Biochemist: The target is a thioesterase domain-containing protein from a Nitrospirota bacterium: MKFASASGRWLIEDYNGGPEGLMRSLTQKVVDELPQDALGHVKGFAEFDGGEVYVSSTLIPVEINLSTKGKFKGGAITANMVLVFAELTADIMEQALELGKQKVETGFNCRFIKERKR

The starting binder is a nanobody, numbered sequentially along its chain: DVQLVESGGGLVQAGGSLGLSCAASGTIGDVIVTGWYRQAPGKQREMVATSLMGRNTKYADSAKGRFTISRDNAKNTVYLQMNSLKPEDTAVYYCNYLTISERAELSSYWGQGTQVTVSS

Co-folded model of the target and the binder:
Amino acid sequence: MKFASASGRWLIEDYNGGPEGLMRSLTQKVVDELPQDALGHVKGFAEFDGGEVYVSSTLIPVEINLSTKGKFKGGAITANMVLVFAELTADIMEQALELGKQKVETGFNCRFIKERKR
Amino acid sequence: DVQLVESGGGLVQAGGSLGLSCAASGTIGDVIVTGWYRQAPGKQREMVATSLMGRNTKYADSAKGRFTISRDNAKNTVYLQMNSLKPEDTAVYYCNYLTISERAELSSYWGQGTQVTVSS
Repeated sequence: MKFASASGRWLIEDYNGGPEGLMRSLTQKVVDELPQDALGHVKGFAEFDGGEVYVSSTLIPVEINLSTKGKFKGGAITANMVLVFAELTADIMEQALELGKQKVETGFNCRFIKERKR
Repeated sequence: DVQLVESGGGLVQAGGSLGLSCAASGTIGDVIVTGWYRQAPGKQREMVATSLMGRNTKYADSAKGRFTISRDNAKNTVYLQMNSLKPEDTAVYYCNYLTISERAELSSYWGQGTQVTVSS
């Protein structure tokens, strides 16, 4: 049995909240799409003009921790998220990322633009 | 720069024991998965043991009951205790760290390998 990972990177436009709220919502929506008892780690990072947001979470129990540097004054936000879990396939985690992203887009009327990995 | 330094390999008689260690140097981010892999001559590298956050531990069938993976978080060191060694365990053993940086970037690091030779 293997550990698997998945990641996503996006430019987020038209989000009417702050980057901390964005990353909290994205993390929660992604975690909601994973099996309830999954053992693993979610880590996220957002960058905006003037600062950064760091987020991490587990699932047993779900505990989302955020730290913000700087002050958001509007504009686009770039976000990364990485999932590493036991007993899950990469396909399941990629689906959780995609569904979580879509729920944030719908719930906040914003747009996630996929960025290419470097 | 990050380096993994493996130690503890060597020559041992069948039935004996060896303890391998793998220390990480440098700034490596959060270590999420640690693992030991081995490669015998003419064979593909195979998983021996993996551990997620020191909790979800998996072993290859050939290692179950004989090998134990463990970790000292304070020293950024992972261990493989190998008991009841058999000639079939002869291989180069590699440690692997899967890490996530503060910026949510995934990285995988491998050691240079340490030879384990089990004589009959």

Where does it sit?

Structural biologist: Across the target's strands. CDR2 covers hydrophobic target residues Phe3, Leu39 and Ala86, CDR1 meets His41, Lys43 and Val84, and CDR3 reaches Phe45, Glu47, Tyr54 and Asn80. All structures and outcomes here are computed, not measured.

Biochemist: Take binder lysine 58 to aspartate and serine 101 to asparagine. The lysine touches target Met1; the serine grazes Lys43. Is this mutant better, worse or the same?

Structural biologist: Better, by prediction, so it becomes the baseline. Neither new residue holds a steady contact, leaving the gain unexplained.

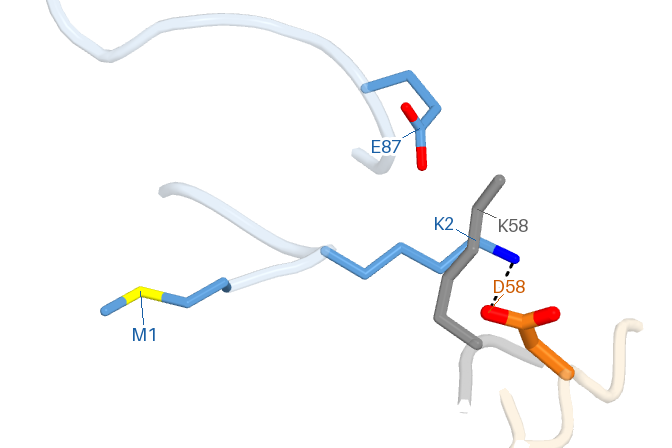
Lysine 58 (gray) to aspartate (orange), with target Met1, Lys2 and Glu87 (blue). Throughout, dashed lines are the polar contacts of just the one model drawn; the discussion ignores those that don't recur across predictions.

Biochemist: Binder Val33 touches target Phe3, and binder Glu102 touches Tyr54. How do valine 33 to threonine and glutamate 102 to valine affect binding?

Structural biologist: They sharply erode predicted binding. Both contacts persist, but binder Arg103 and Ala104 lose target Asn80, suggesting that CDR3 shifts.

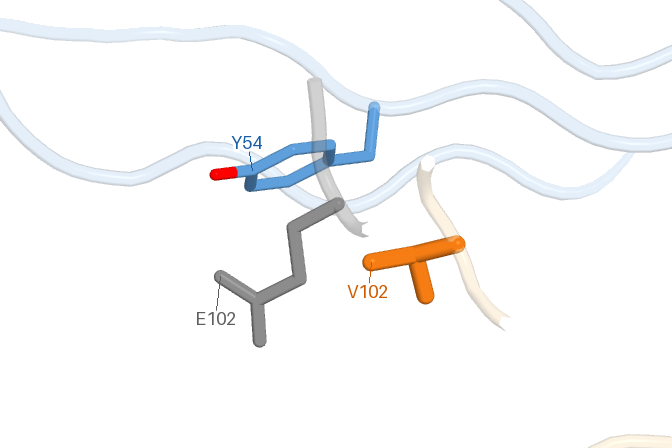
Glutamate 102 to valine, with target Tyr54.

Biochemist: Does isoleucine 32 to arginine, with aspartate 58 to glutamate, outperform the baseline? The isoleucine rests on target His41 and Val84; the aspartate has no steady partner.

Structural biologist: No, it is predicted to underperform. Glutamate reaches target Met1, but arginine gives up the isoleucine's packing and approaches Lys43, which probably repels it.

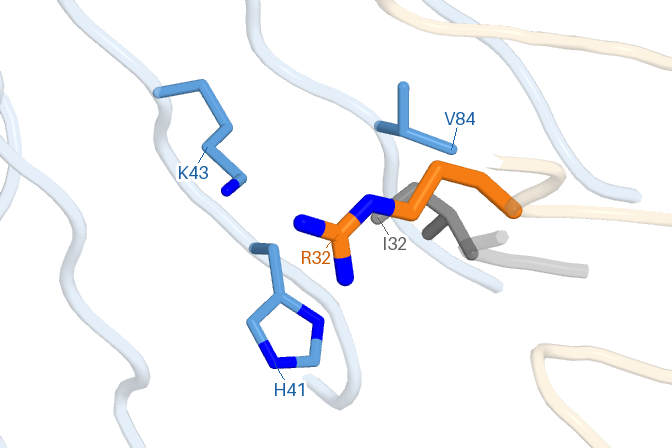
Isoleucine 32 to arginine, with target His41, Lys43 and Val84.

Biochemist: Binder Leu52 touches target Phe3, Leu39 and Gly40. Binder Arg103 lies against target Phe45, pairs with Glu47 and makes a backbone hydrogen bond to Asn80. Do leucine 52 to tyrosine and arginine 103 to asparagine cost affinity?

Structural biologist: Yes, predicted affinity falls steeply, and the binder cannot be placed reliably. Losing the salt bridge may contribute, though either change could be responsible.

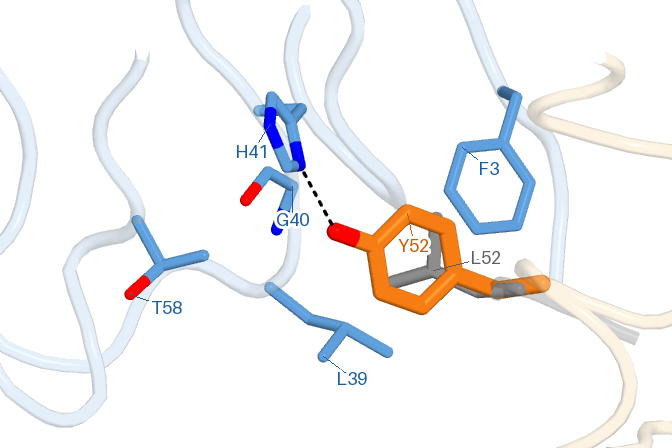
Leucine 52 to tyrosine, with target Phe3, Leu39 and Gly40.

Biochemist: Is asparagine 101 to isoleucine, with glutamate 102 to aspartate, better, worse or the same? Only the glutamate has a steady partner, target Tyr54.

Structural biologist: Far worse, as modelled. Isoleucine finds no partner, aspartate only brushes Tyr54, and binder Ala104 loses target Asn80. The shorter acid may lack reach.

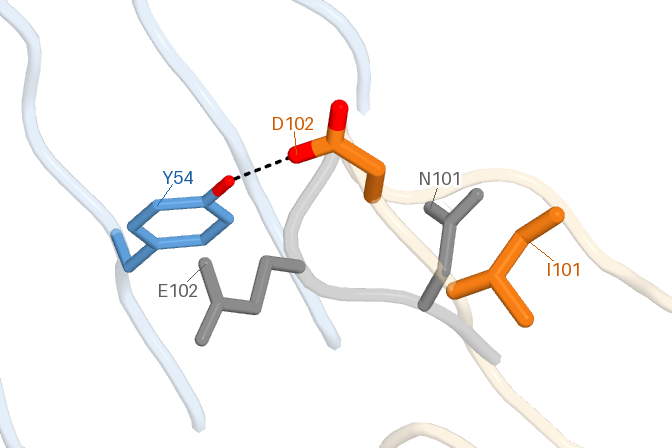
Glutamate 102 to aspartate and asparagine 101 to isoleucine, with target Tyr54.

Biochemist: What do asparagine 101 to aspartate and arginine 103 to serine do? Only the arginine engages the target, at Phe45, Glu47 and Asn80.

Structural biologist: They greatly weaken predicted binding, leaving no trustworthy arrangement. Removing a positive charge and adding a negative one probably suits this acidic patch poorly.

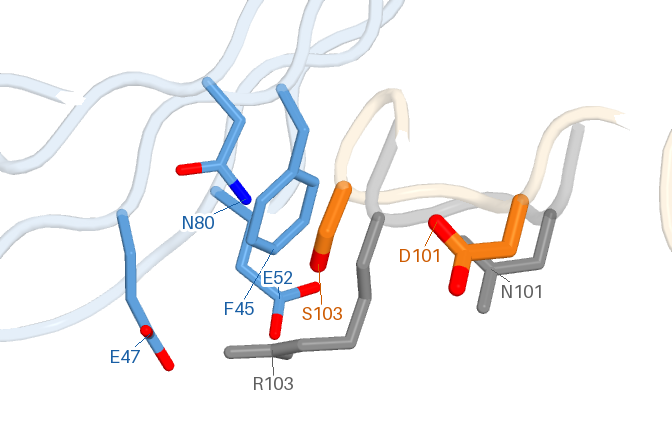
Arginine 103 to serine and asparagine 101 to aspartate, overlaid on the baseline pose, with target Phe45, Glu47, Glu52 and Asn80.

Biochemist: At those same positions, does asparagine 101 to leucine with arginine 103 to lysine beat the baseline?

Structural biologist: No, it is predicted to fall far short. Lysine keeps the arginine's interactions, so contacts don't explain it. Arginine's flat, charged tip may matter, or leucine may be unwelcome at 101.

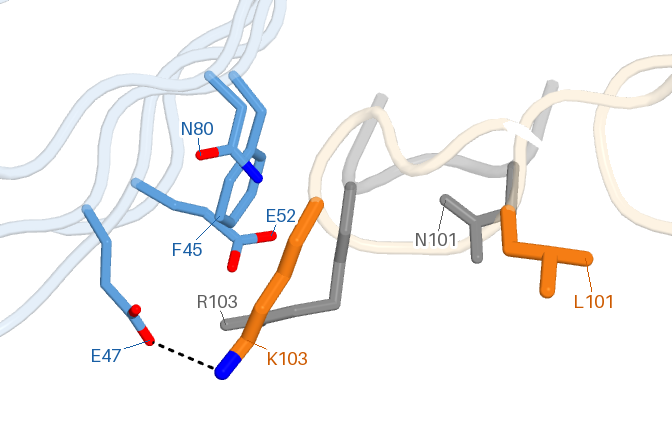
Arginine 103 to lysine and asparagine 101 to leucine, with target Phe45, Glu47 and Asn80.

Biochemist: Consider leucine 52 to phenylalanine, methionine 53 to leucine and asparagine 56 to leucine. The old leucine touches target Phe3, Leu39 and Gly40, the methionine grazes His41, and the asparagine meets Leu39. Do we lose affinity?

Structural biologist: No, predicted affinity rises, and all three join the baseline. Phenylalanine adds target Met1, Val84, Phe85 and Ala86. Binder Leu53 covers target Leu39 and Gly40, and binder Leu56 covers Met1 and Leu39. Together they probably bury more hydrophobic surface.

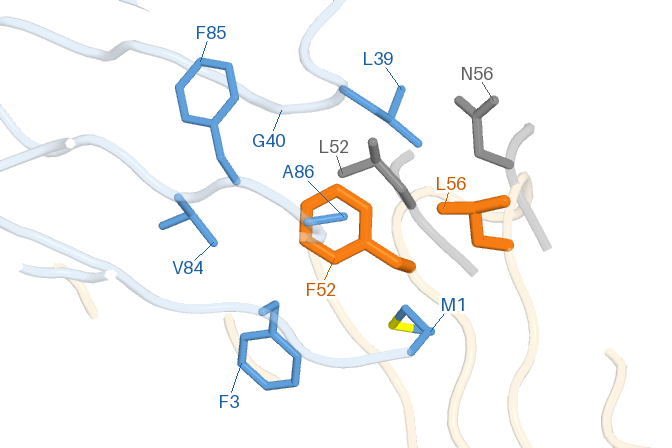
Leucine 52 to phenylalanine and asparagine 56 to leucine, with target Phe3, Leu39 and Val84 through Ala86.

Biochemist: Next, isoleucine 32 to arginine, aspartate 58 to valine and alanine 104 to valine. Isoleucine touches target His41 and Val84, aspartate now hydrogen-bonds to Met1's backbone, and alanine meets Lys43, Gly44 and Asn80. Better, worse or the same?

Structural biologist: Far worse in the prediction. Binder Val58 touches target Met1, and binder Val104 spreads further but leaves Asn80. Arginine hydrogen-bonds to target His41 yet approaches Lys43, whose salt bridge to binder Asp30 disappears. Repulsion is again plausible.

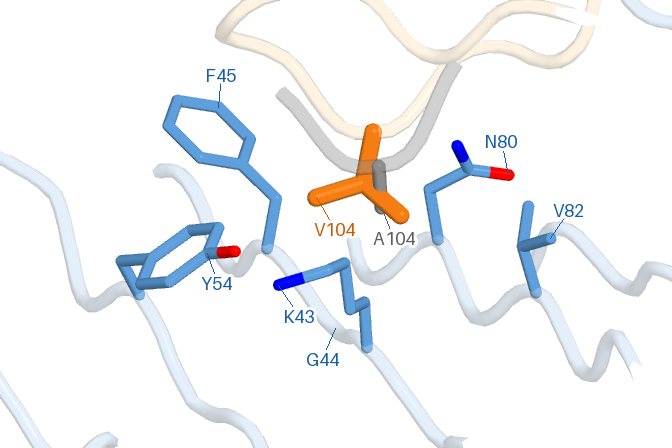
Alanine 104 to valine, with target Lys43, Phe45, Tyr54 and Asn80.

Biochemist: How do phenylalanine 52 to leucine, leucine 98 to valine and glutamate 102 to tyrosine alter binding? The originals touch the target's hydrophobic patch, Phe3 and Tyr54, respectively.

Structural biologist: Modelled binding drops sharply. Tyrosine adds target Phe45, but leucine retains only Ala86 and valine hardly reaches Phe3. The smaller side chains probably leave the patch underfilled.

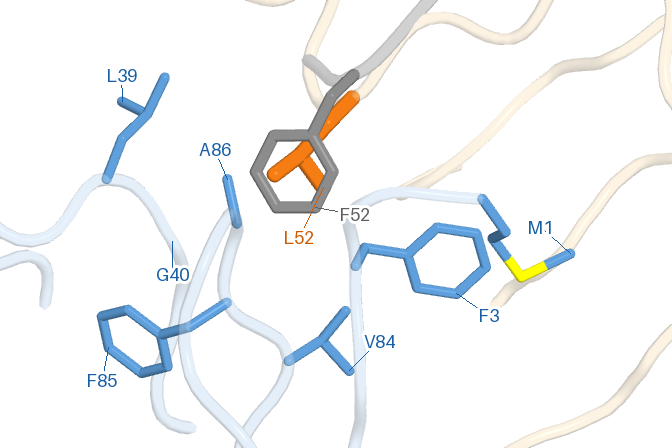
Phenylalanine 52 to leucine, with target Phe3, Leu39 and Ala86.

Biochemist: Does isoleucine 28 to leucine, with aspartate 58 to tryptophan, outperform the baseline? The isoleucine has no steady contact; the aspartate bonds to target Met1.

Structural biologist: Yes, it is predicted to, and both changes carry forward. Tryptophan lies against target Lys2 and Ala86, plausibly extending the covered patch. Leucine finds no partner, though an indirect contribution remains possible.

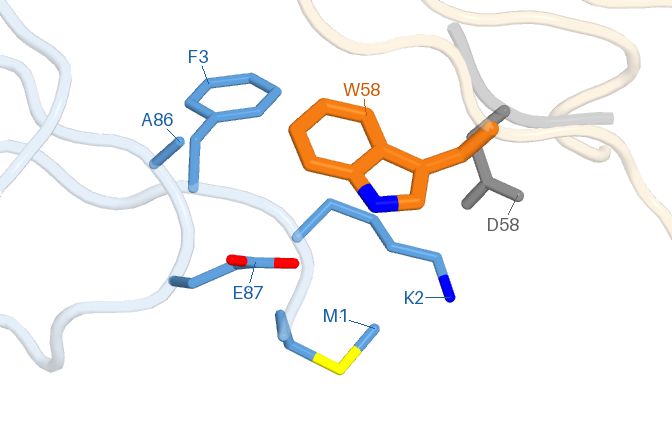
Aspartate 58 to tryptophan, with target Met1, Lys2 and Ala86.

Biochemist: Do we lose affinity with valine 33 to leucine and leucine 53 to tryptophan? The valine touches target Phe3; the old leucine, Leu39 and Gly40.

Structural biologist: Yes, computed affinity falls greatly. Position 33 keeps Phe3, but tryptophan moves to target His41, and binder Phe52 loses Val84 and Phe85. Extra bulk may displace CDR2.

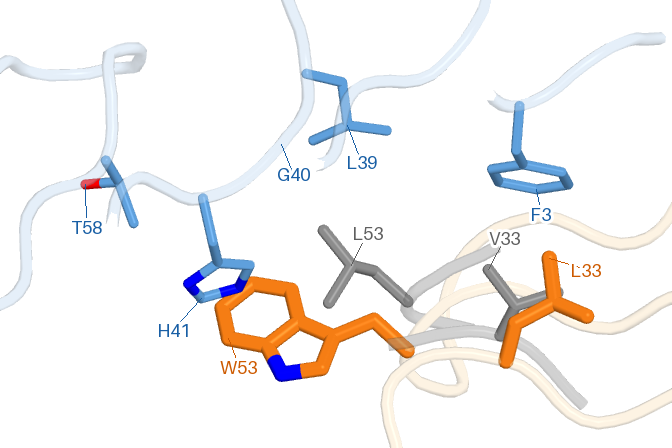
Leucine 53 to tryptophan and valine 33 to leucine, with target Phe3, Leu39 and His41.

Biochemist: Is valine 33 to alanine, with phenylalanine 52 to tyrosine, better, worse or the same? Both originals touch target Phe3, and the phenylalanine spans the surrounding patch.

Structural biologist: Predicted to be far worse. Alanine loses contact. Tyrosine hydrogen-bonds to target Gly40's backbone but leaves Val84 through Ala86, so its hydroxyl may redirect the ring.

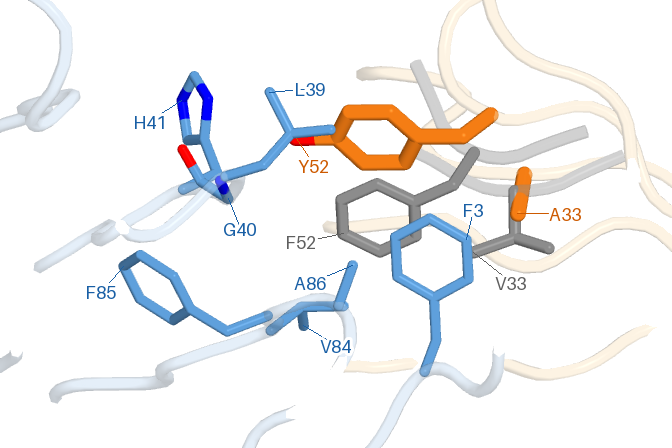
Phenylalanine 52 to tyrosine and valine 33 to alanine, with target Phe3, Gly40 and Val84.

Biochemist: What follows from isoleucine 32 to leucine, leucine 53 to glutamate and leucine 98 to tryptophan? In order, they touch target His41 and Val84, Leu39 and Gly40, and Phe3.

Structural biologist: Predicted binding weakens. Position 32 keeps its partners, tryptophan adds target Ala4 and Val84, and glutamate hydrogen-bonds to His41. But binder Phe52 loses Val84 through Ala86, which may outweigh those additions.

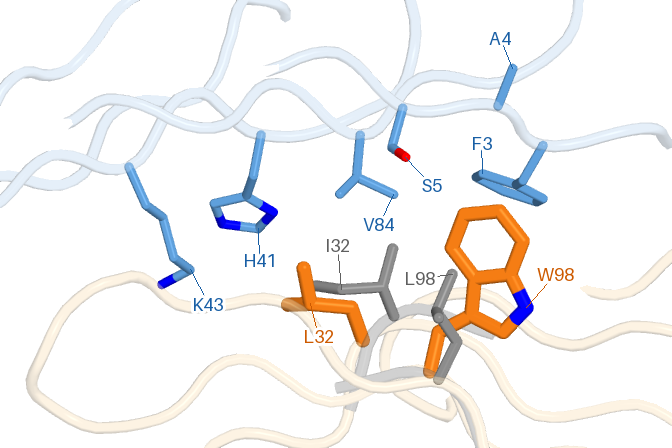
Leucine 98 to tryptophan and isoleucine 32 to leucine, with target Phe3, Ala4, His41 and Val84.

Biochemist: Does valine 33 to tryptophan, with tryptophan 58 to glutamate, beat the baseline? The valine meets target Phe3; the existing tryptophan, Lys2 and Ala86.

Structural biologist: No, it underperforms badly in the prediction. Position 33 still touches Phe3, while glutamate merely skims Lys2. Lost packing at 58 or crowding at 33 could explain it.

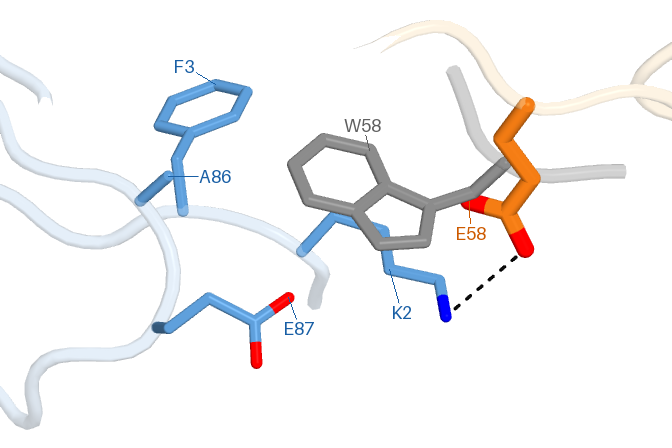
Tryptophan 58 to glutamate, with target Lys2, Ala86 and Glu87.

Biochemist: Do isoleucine 32 to glutamine and tryptophan 58 to leucine cost affinity? Isoleucine covers target His41 and Val84; tryptophan, Lys2 and Ala86.

Structural biologist: Yes, expected affinity drops steeply. Glutamine hydrogen-bonds to target His41 but loses Val84, leucine shifts to Met1 and Phe3, and binder Phe52 loses Phe85 and Ala86. The hydrogen bond seems poor compensation for that packing.

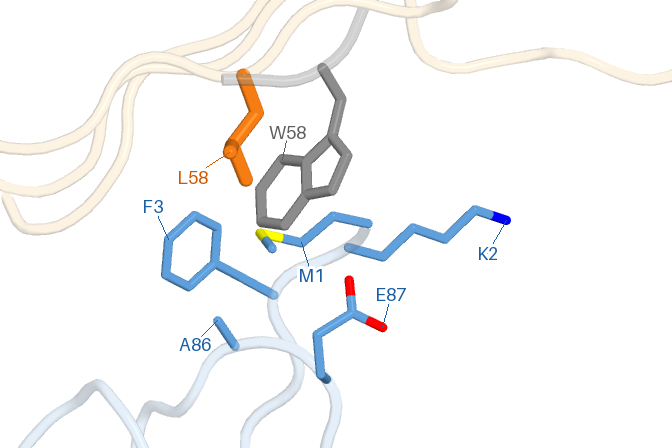
Tryptophan 58 to leucine, with target Met1, Lys2, Phe3 and Ala86.

Biochemist: Take threonine 50 to serine and leucine 56 to isoleucine. Threonine grazes target Phe3, and leucine touches Leu39. Better, worse or the same?

Structural biologist: Far worse, as computed. Serine brushes target Met1, isoleucine touches Met1 and Leu39, and binder Trp58 trades Lys2 and Ala86 for Met1. Even conservative changes may reposition this loop.

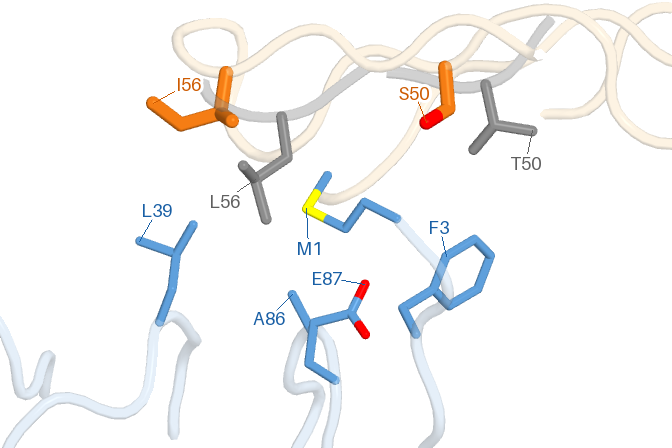
Leucine 56 to isoleucine and threonine 50 to serine, with target Met1, Phe3 and Leu39.

Biochemist: How do phenylalanine 52 to methionine and isoleucine 100 to valine affect binding? The ring spans the target's hydrophobic patch; isoleucine touches Lys43, Val82 and Val84.

Structural biologist: They erode predicted binding. Methionine keeps only target Val84 through Ala86, and valine only Lys43. Both probably fill their spaces less completely.

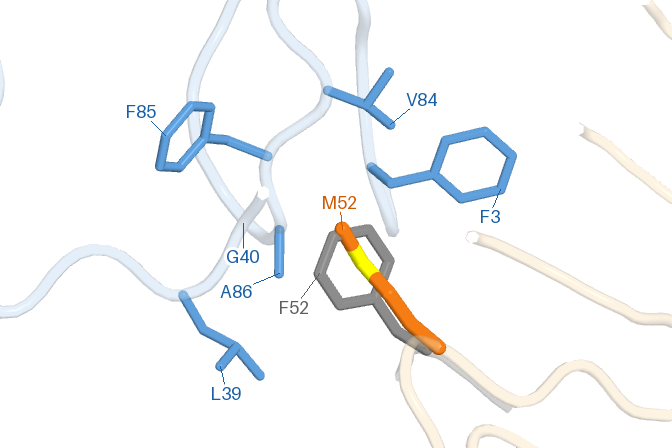
Phenylalanine 52 to methionine, with target Phe3, Leu39 and Val84 through Ala86.

Biochemist: Does leucine 53 to phenylalanine, with leucine 106 to glycine, outperform the baseline? The first leucine touches target Leu39 and Gly40; the second, Val82.

Structural biologist: No, it is predicted to do far worse. Glycine scarcely reaches Val82, the new ring moves to target His41, and binder Phe52 loses Val84 through Ala86. As with tryptophan and glutamate, replacing binder Leu53 may unseat its neighbor.

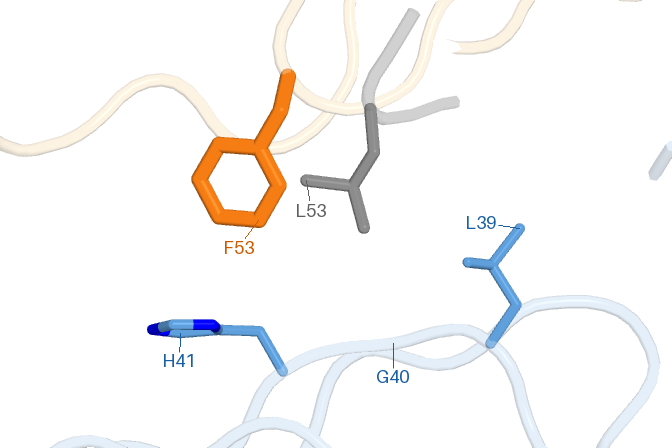
Leucine 53 to phenylalanine, with target Leu39, Gly40 and His41.

Biochemist: Which design comes out best overall?

Structural biologist: The one that acquires Leu28, Phe52, Leu53, Leu56, Trp58 and Asn101, predicted to bind far better than the start: DVQLVESGGGLVQAGGSLGLSCAASGTLGDVIVTGWYRQAPGKQREMVATSFLGRLTWYADSAKGRFTISRDNAKNTVYLQMNSLKPEDTAVYYCNYLTINERAELSSYWGQGTQVTVSS

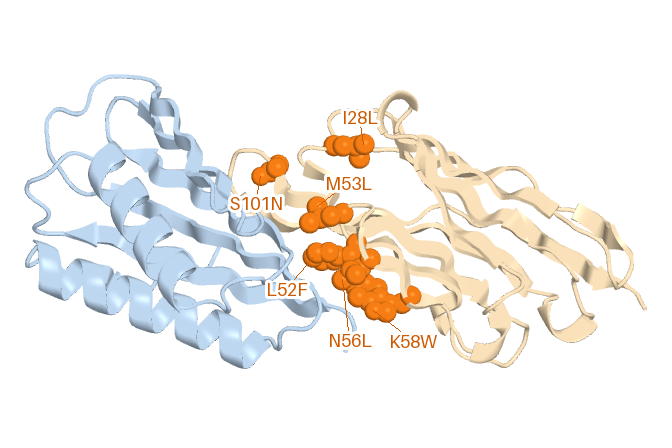
The final complex, with the target pale blue, the binder pale orange and side chains differing from the start as orange spheres.

Biochemist: What does this target want from a binder?

Structural biologist: The predictions favor a closely fitted, hydrophobic CDR2: Phe52 across the target's Phe3, Leu39 and Val84 patch, leucines at 53 and 56, and Trp58 at the edge. Medium-sized aliphatic side chains at binder positions 32, 33, 98, 100 and 106 complete the packing. They also favor complementary charges, binder Asp30 with target Lys43 and binder Arg103 with target Glu47, while binder Glu102 and small Ala104 rest against target Tyr54 and Asn80.

They disfavor positive charge near target Lys43, aromatics or glutamate at binder position 53, shortened packing residues, and replacement of binder Val33, Phe52, Trp58 or Arg103. Every mutant combines changes, so these individual preferences remain inferences.